# Tuning a nanobody against a GIY-YIG domain protein

The starting design was a 113-residue nanobody, modelled against a GIY-YIG domain-containing protein from Photobacterium.

Target: MSEQQSDLESSESSLNTEKLWYVYLIRTRSNSLYCGVTVDVERRFKQHQTGKQGAKSLKGKGPLTLAWSECIGNKRQAMQIEYRIKRLVKAKKEALIQGKWQVTSLLDSI

Starting nanobody: EVQLVESGGGVVQPGGSLRLSCVASRIDFSYHNFAWYRQTPGNQRDWLATIEPDGYANYADSVKGRFTVSRDNAKNTVYLQMNSLRPEDTALYYCRDVSLPYWGQGTLVTVSS

Predicted structure:
């Protein structure tokens, strides 16, 4: 058994190949948007809310809301999407949150 | 885990109205964005409306003026009021947690004479 294996269908990363990565947007009290990636959006959002292990740029900027997230795929894909989202003007990020376009349109170029 | 249960679908005549409900089973409902989508066979899900924690809402052009999304944070429930229904509104309607990408199982709306 071990299909686990099978693990080895490709180069072995140090990460569990079964983990899915998410990109997310957090809205601050001042209505700014923060973008990040994680394997567990709920846990990461709580870290940001409590300030302990969260991003320094979000400290003191509560109340925070979790405005949007989406499952992307592997870590590399999620980081590429994060990079692209961070470069968008705020109006385009707001349109993403509203559902006017889908992040999957960015996946086609990866 | 978030569970989303849609209800309120059914059969109505053109020009009629329906109100859909989506009950969420998460304690952090009041921090999340929710959205309604619909799907016809063979097609992707179409976005209809999104509602933010404070009640601010946005709509797709195809339903603006006819559909109204609202929420009751005390009841962990999102609503979609659908008026002036047309045969092309026939679809399976889904509630989605936008903040954590969970989907409900859908409720069927059929607009037929």

Numbering runs sequentially along each chain, without an antibody scheme. All structures and binding effects here come from prediction, not measurement.

The binder's CDR3 loop lay along the target strand from Leu66 to Glu70, hydrogen bonding to its backbone and reaching the helical residues Val41 and Glu42. CDR1 met the same strand, while CDR2 and framework Trp47 gathered around the target's Gln98. Each candidate was compared with the working design, the best one up to that point.

## Asparagine 33 to phenylalanine, valine 98 to isoleucine

The binder's Asn33, in CDR1, hydrogen bonded to the backbone of target Ala67. Its Val98, in CDR3, rested on target Trp68 and paired backbones with Ser69. The predicted effect of changing both was a much looser hold. No reliable placement emerged. Both replacements add bulk, and phenylalanine's side chain cannot hydrogen bond, but their effects could not be separated.

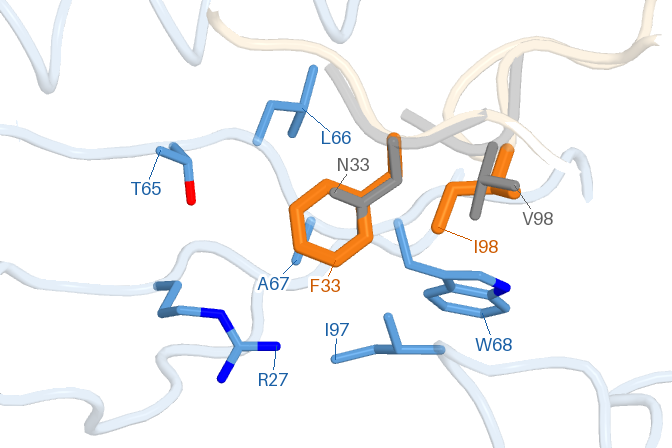
Phe33 and Ile98 overlaid on the earlier pose near target Ala67 and Trp68, with old side chains gray, new ones orange and target residues blue. Throughout, dashed lines are the polar contacts of just the one model drawn; the discussion ignores those that don't recur across predictions.

## Tyrosine 31 to valine

Tyr31, in CDR1, only brushed the target's Gln49 and Leu64 through Leu66. Bearing valine, the binder was predicted to bind far less strongly and could not be placed with confidence. Such light contacts hardly explain the loss; the ring may help shape the loop.

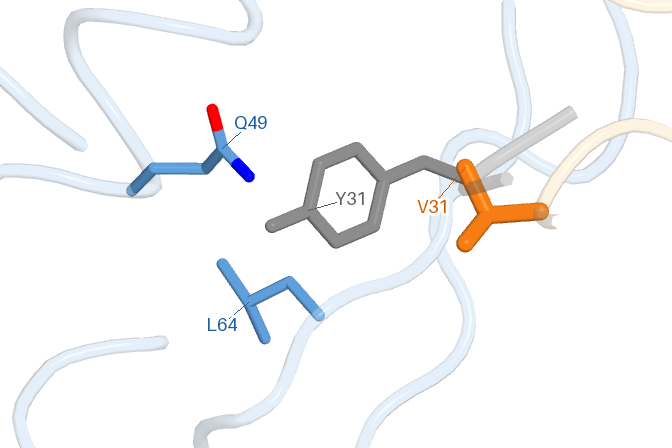
Tyrosine 31 to valine, near target Gln49 and Leu64.

## Valine 98 to threonine

Val98 offered the target's Trp68 a small nonpolar surface. Next to the working design, the threonine variant was predicted to bind far worse, and its position was uncertain. Threonine resembles valine in shape but trades a methyl for a hydroxyl, probably a poor partner for this aromatic patch.

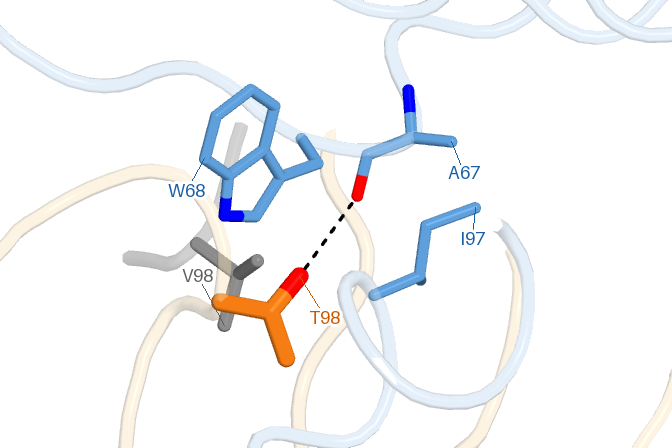
Valine 98 to threonine, beside target Ala67, Trp68 and Ile97.

## Glutamate 52 to serine, asparagine 58 to serine

In CDR2, Glu52 formed a salt bridge with target Arg27 but also sat near the like-charged Glu94. Asn58 leaned on target Gln98. When both serines were introduced, predicted binding improved greatly, and this became the working design.

Ser58 still met Gln98, while Ser52 made no lasting contact. The binder's Asn33 kept its hydrogen bond but lost its packing against target Ala67. Relief from charge repulsion may have outweighed the salt bridge, though neither substitution was tested alone.

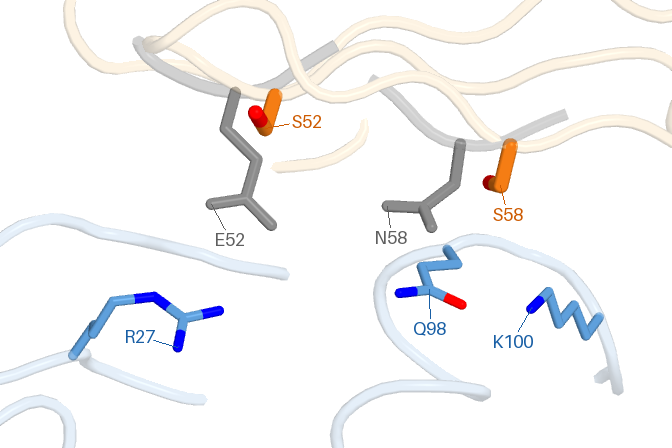
Serines replacing Glu52 and Asn58, near target Arg27, Gln98 and Lys100.

## Tyrosine 31 to isoleucine, threonine 50 to serine

Tyr31 grazed the target's Thr65 and Leu66, while CDR2's Thr50 lay against target Gln98 and hydrogen bonded to its backbone. Predicted binding for this candidate was judged far worse. Ile31 reached target Phe45, but Ser50 lost the hydrogen bond and only skimmed Ile97 and Gln98. Threonine's methyl may position its hydroxyl, although losing the tyrosine could also account for the drop.

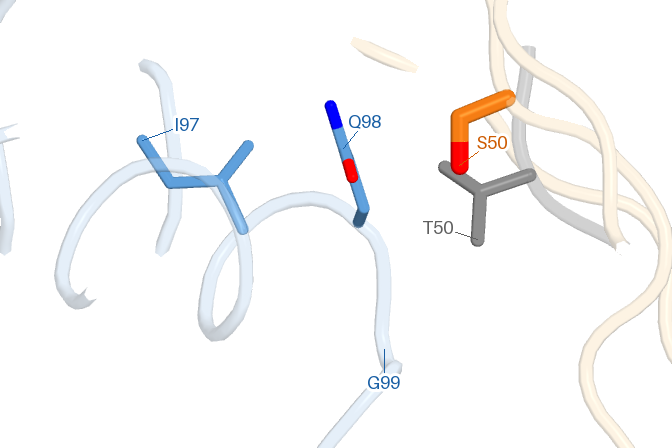
Threonine 50 to serine, beside target Ile97, Gln98 and Gly99.

## Serine 58 to alanine, serine 99 to aspartate

Ser58 touched target Gln98, and CDR3's Ser99 hydrogen bonded to the target's Leu66 backbone and to Ser69. With both substitutions made, the binder was expected to bind far worse. It found no dependable pose. Aspartate beside backbone carbonyls is a plausible cause, since it cannot donate a bond as serine's hydroxyl does, but alanine may have contributed.

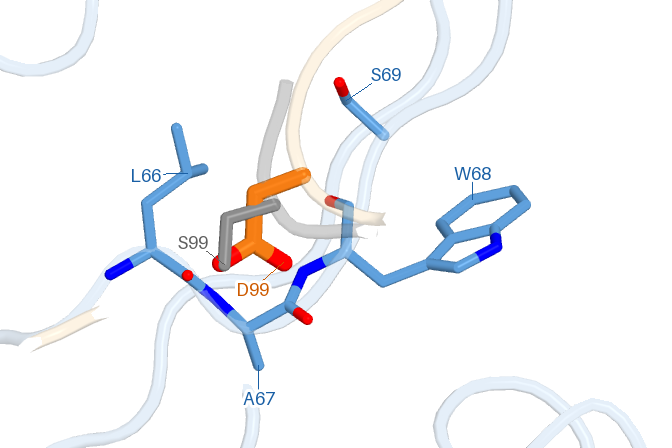
Serine 99 to aspartate, overlaid on the earlier pose along target Leu66 to Ser69.

## Valine 98 to isoleucine, proline 101 to glutamate

Val98 sat on target Trp68, and CDR3's Pro101 nestled against target Tyr22, Ser69 and Glu70. This change left the modelled hold much looser, with no trustworthy pose. Glu101 would bring negative charge close to the target's Glu70, possibly compounding any crowding from isoleucine.

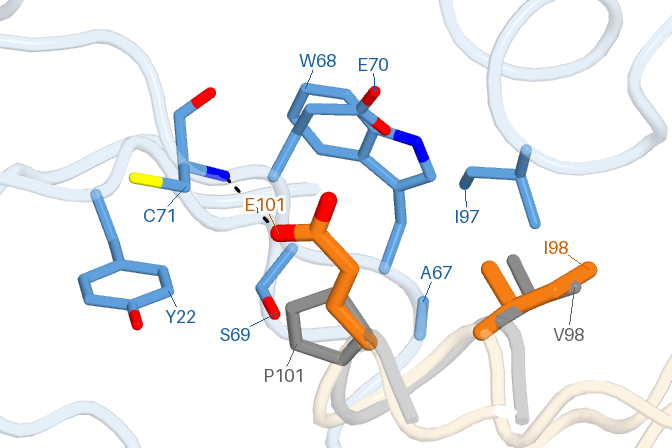
Glu101 and Ile98 with target Tyr22, Trp68, Ser69 and Glu70.

## Serine 52 to glutamate, proline 101 to histidine

Ser52 had no regular partner, while Pro101 covered target Tyr22, Ser69 and Glu70. Bearing these substitutions, the binder was predicted to bind less strongly.

Glu52 regained both the bridge to target Arg27 and the repulsion from Glu94. His101 hydrogen bonded to target Glu70, and CDR1 gained contacts with Phe45 and Leu66, but the binder's Arg96 lost its bond to the target's Ser69 backbone. The restored charge may have offset the gains.

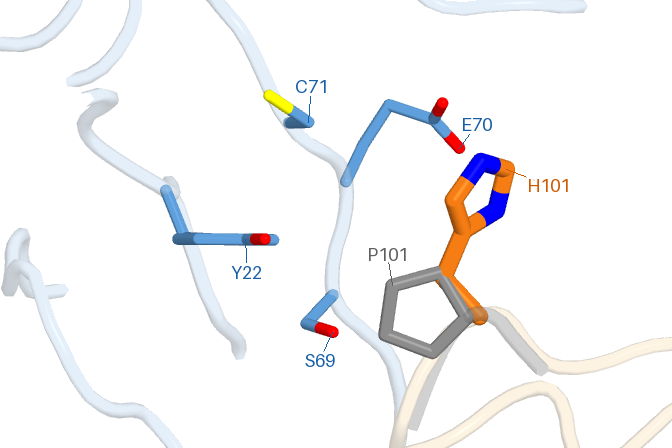
Proline 101 to histidine, near target Tyr22, Ser69 and Glu70.

## Serine 99 to tyrosine, tyrosine 102 to leucine

Ser99 was bonded to the target strand, whereas Tyr102, also in CDR3, just reached target Glu42. Against the working design, this variant was predicted to bind far worse. The binder sat differently, with Tyr99 on target Val41 and Glu42 and Leu102 making no consistent contact. The strand bonds at 99 were gone, suggesting that a ring did not fit serine's place.

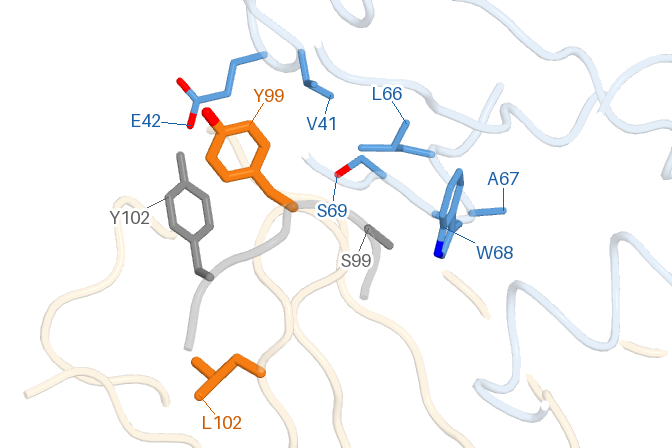
Tyr99 and Leu102 with target Val41, Glu42 and Leu66 to Ser69.

## Proline 101 to arginine, tyrosine 102 to histidine

Pro101 lay against target Tyr22, Ser69 and Glu70, and Tyr102 grazed target Glu42. When both were replaced, predicted binding declined sharply. Arginine might seem a natural partner for Glu70, but no credible pose formed, leaving the cause unclear.

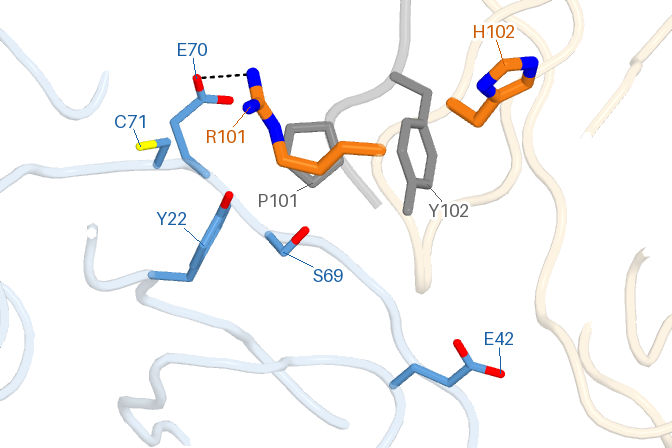
Arg101 and His102 with target Tyr22, Glu42 and Glu70.

## Serine 99 to leucine, proline 101 to tryptophan

Ser99 bonded to target Leu66 and Ser69, with Pro101 beside target Tyr22 and Glu70. This candidate's computed binding was judged far worse. In a changed pose, Leu99 met target Val41, Glu42 and Leu66, and Trp101 met Glu70 and Cys71. Greasy bulk apparently could not replace the hydrogen bonds lost at 99.

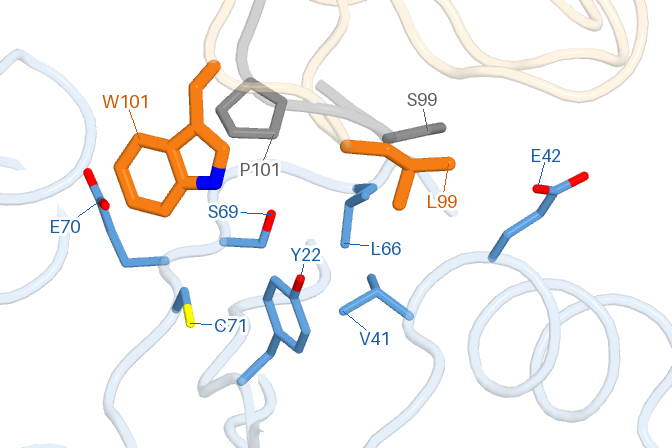
Leu99 and Trp101, with the old binder overlaid on the new pose, near target Val41, Leu66 and Glu70.

## Valine 98 to isoleucine

Val98 contacted target Trp68 and the Ser69 backbone. With isoleucine as the only substitution, the binder was expected to bind worse. Both interactions survived, so the contacts do not explain the decline; the extra carbon may strain a snug fit.

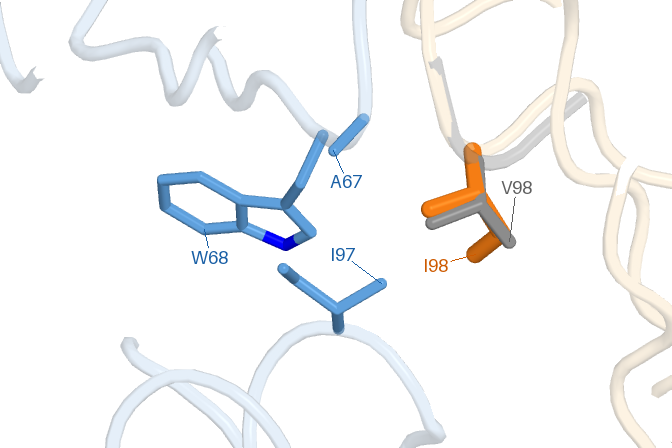
Valine 98 to isoleucine, beside target Ala67, Trp68 and Ile97.

## Tyrosine 31 to glutamine

Tyr31 made glancing contact with target Thr65 and Leu66. The predicted effect of glutamine was a much looser hold. Gln31 had no stable partner, the binder's Asn33 and Thr50 lost their bonds to the target backbone, and its Leu100 left target Val41. Such scattered losses suggest that tyrosine helped seat the whole binder.

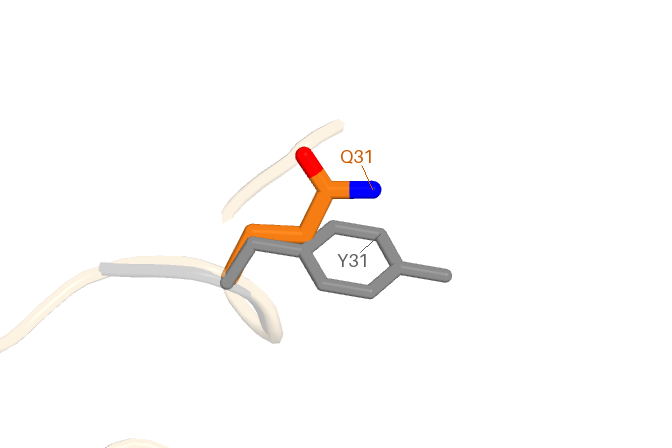
Tyrosine 31 to glutamine, with the old binder overlaid on the new pose and no target residue near enough to draw.

## Asparagine 33 to serine

Asn33 hydrogen bonded to the target's Ala67 backbone. Bearing serine, the binder was predicted to bind less strongly. Ser33 made no persistent contact, and the binder's Pro101 slipped off target Ser69. Serine was probably too short to reach the strand.

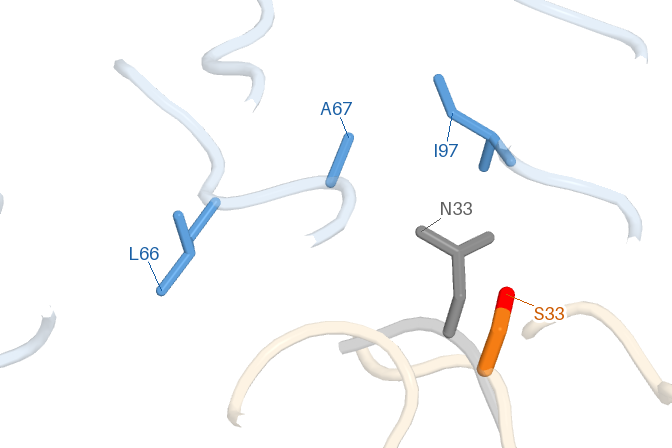
Asparagine 33 to serine, near target Leu66, Ala67 and Ile97.

## Leucine 100 to phenylalanine

CDR3's Leu100 tucked against target Val41, Glu42 and Leu66. Next to the working design, the phenylalanine variant was predicted to bind far worse. The ring lost Val41, while the binder's Asn33 and Pro101 lost their hold on target Ala67 and Ser69, respectively. A larger, flatter side chain may have nudged the binder out of position.

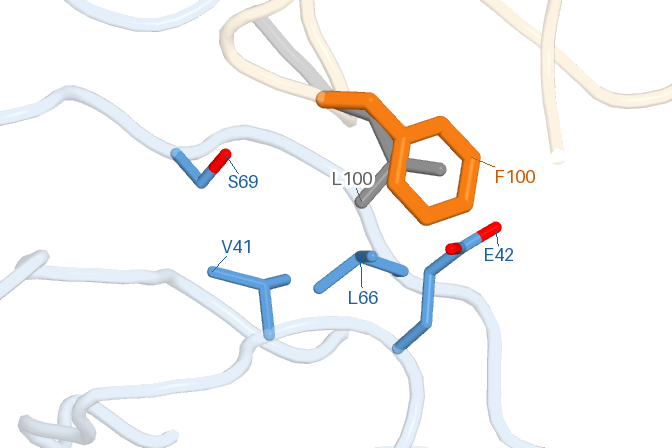
Leucine 100 to phenylalanine, among target Val41, Glu42 and Leu66.

## Proline 101 to serine

Pro101 touched target Tyr22, Ser69 and Glu70 without hydrogen bonding. When serine was introduced, predicted binding improved, making this the working design.

Ser101 hydrogen bonded to target Glu70. The binder's Tyr31 gained target Phe45 and a backbone bond with Leu66, which its His32 also met, although its Arg96 lost the bond to target Ser69. Serine, unlike proline, offers both a hydroxyl and a backbone NH, which probably suited this polar edge.

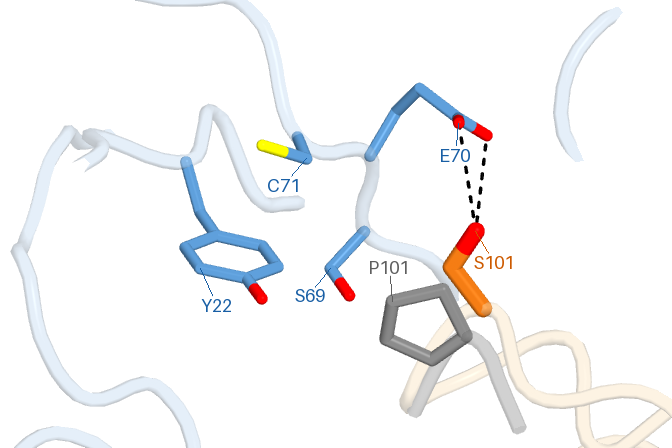
Proline 101 to serine, near target Tyr22, Ser69 and Glu70.

## Valine 98 to isoleucine, leucine 100 to phenylalanine

Val98 rested on target Trp68, and Leu100 now touched target Val41 and Glu42. Modelled binding for the pair of substitutions was judged far worse. Ile98 kept valine's contacts and Phe100 added target Leu66, but CDR1 lost its new contacts. Each substitution had already been unfavorable alone, consistent with limited room at both positions.

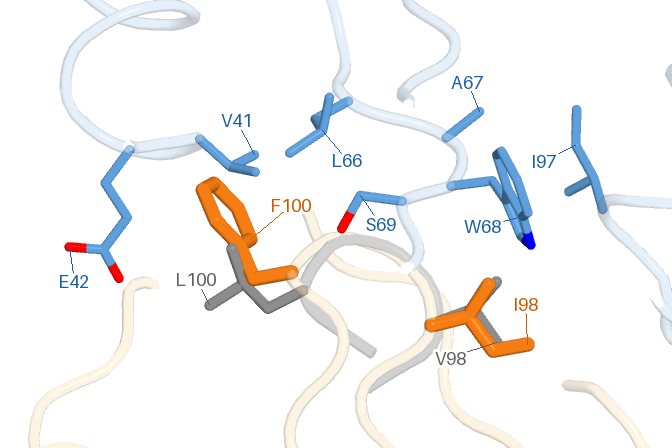
Ile98 and Phe100 with target Val41, Glu42, Leu66 and Trp68.

## Serine 52 to leucine, proline 53 to isoleucine

In CDR2, Ser52 lacked a firm contact and Pro53 lay against target Thr65. With both substitutions made, the binder was expected to bind better, and they were kept.

Leu52 only brushed target Ile97 and Gln98, and Ile53 grazed Thr65. However, the binder's Tyr56 now lay on target Gln98 and hydrogen bonded to Lys100, while its Ser58 bonded to the Gln98 backbone. CDR1 gave up its recent contacts. The pair may have worked indirectly, by resettling CDR2.

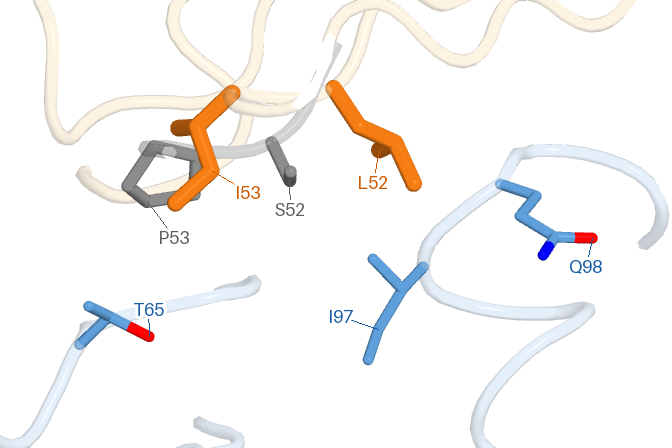
Leu52 and Ile53 with target Thr65, Ile97 and Gln98.

## What this target wants from a binder

The best design carried Leu52, Ile53, Ser58 and Ser101. It was predicted to bind far better than the start, with a confidently modelled interface.

Final nanobody: EVQLVESGGGVVQPGGSLRLSCVASRIDFSYHNFAWYRQTPGNQRDWLATILIDGYASYADSVKGRFTVSRDNAKNTVYLQMNSLRPEDTALYYCRDVSLSYWGQGTLVTVSS

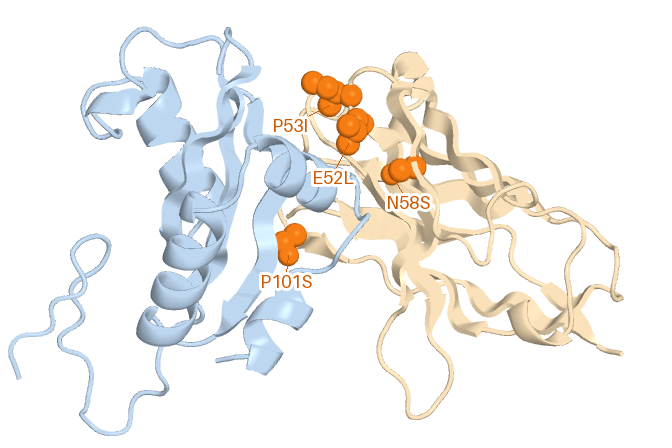
The final complex, with the target pale blue, the binder pale orange and side chains that differ from the start as orange spheres.

The predictions favor a CDR3 closely fitted to the target strand: compact, nonpolar Val98 on Trp68, small Ser99 bonding to Leu66 and Ser69, and Leu100 against Val41, Glu42 and Leu66. The binder's Arg96 paired with target Glu70. At 101 they favor serine, which ended up against target Tyr22 and Ser69.

In CDR1, they favor Asn33 for reaching the target's Ala67 backbone, and Tyr31 despite its light touch. Around target Gln98, they favor the hydrogen-bonding side chains of the binder's Thr50, Tyr56 and Ser58, with an uncharged residue at 52. Framework Tyr37 and Trp47 completed the interface at target Gln102 and Gly99.

The predictions argue against extra bulk at binder positions 98 and 100, polarity at 98, and replacing Tyr31 or shortening Asn33. Large or acidic residues at 99, charged or bulky ones at 101, and glutamate at 52 also look best avoided, though that evidence came only from paired substitutions.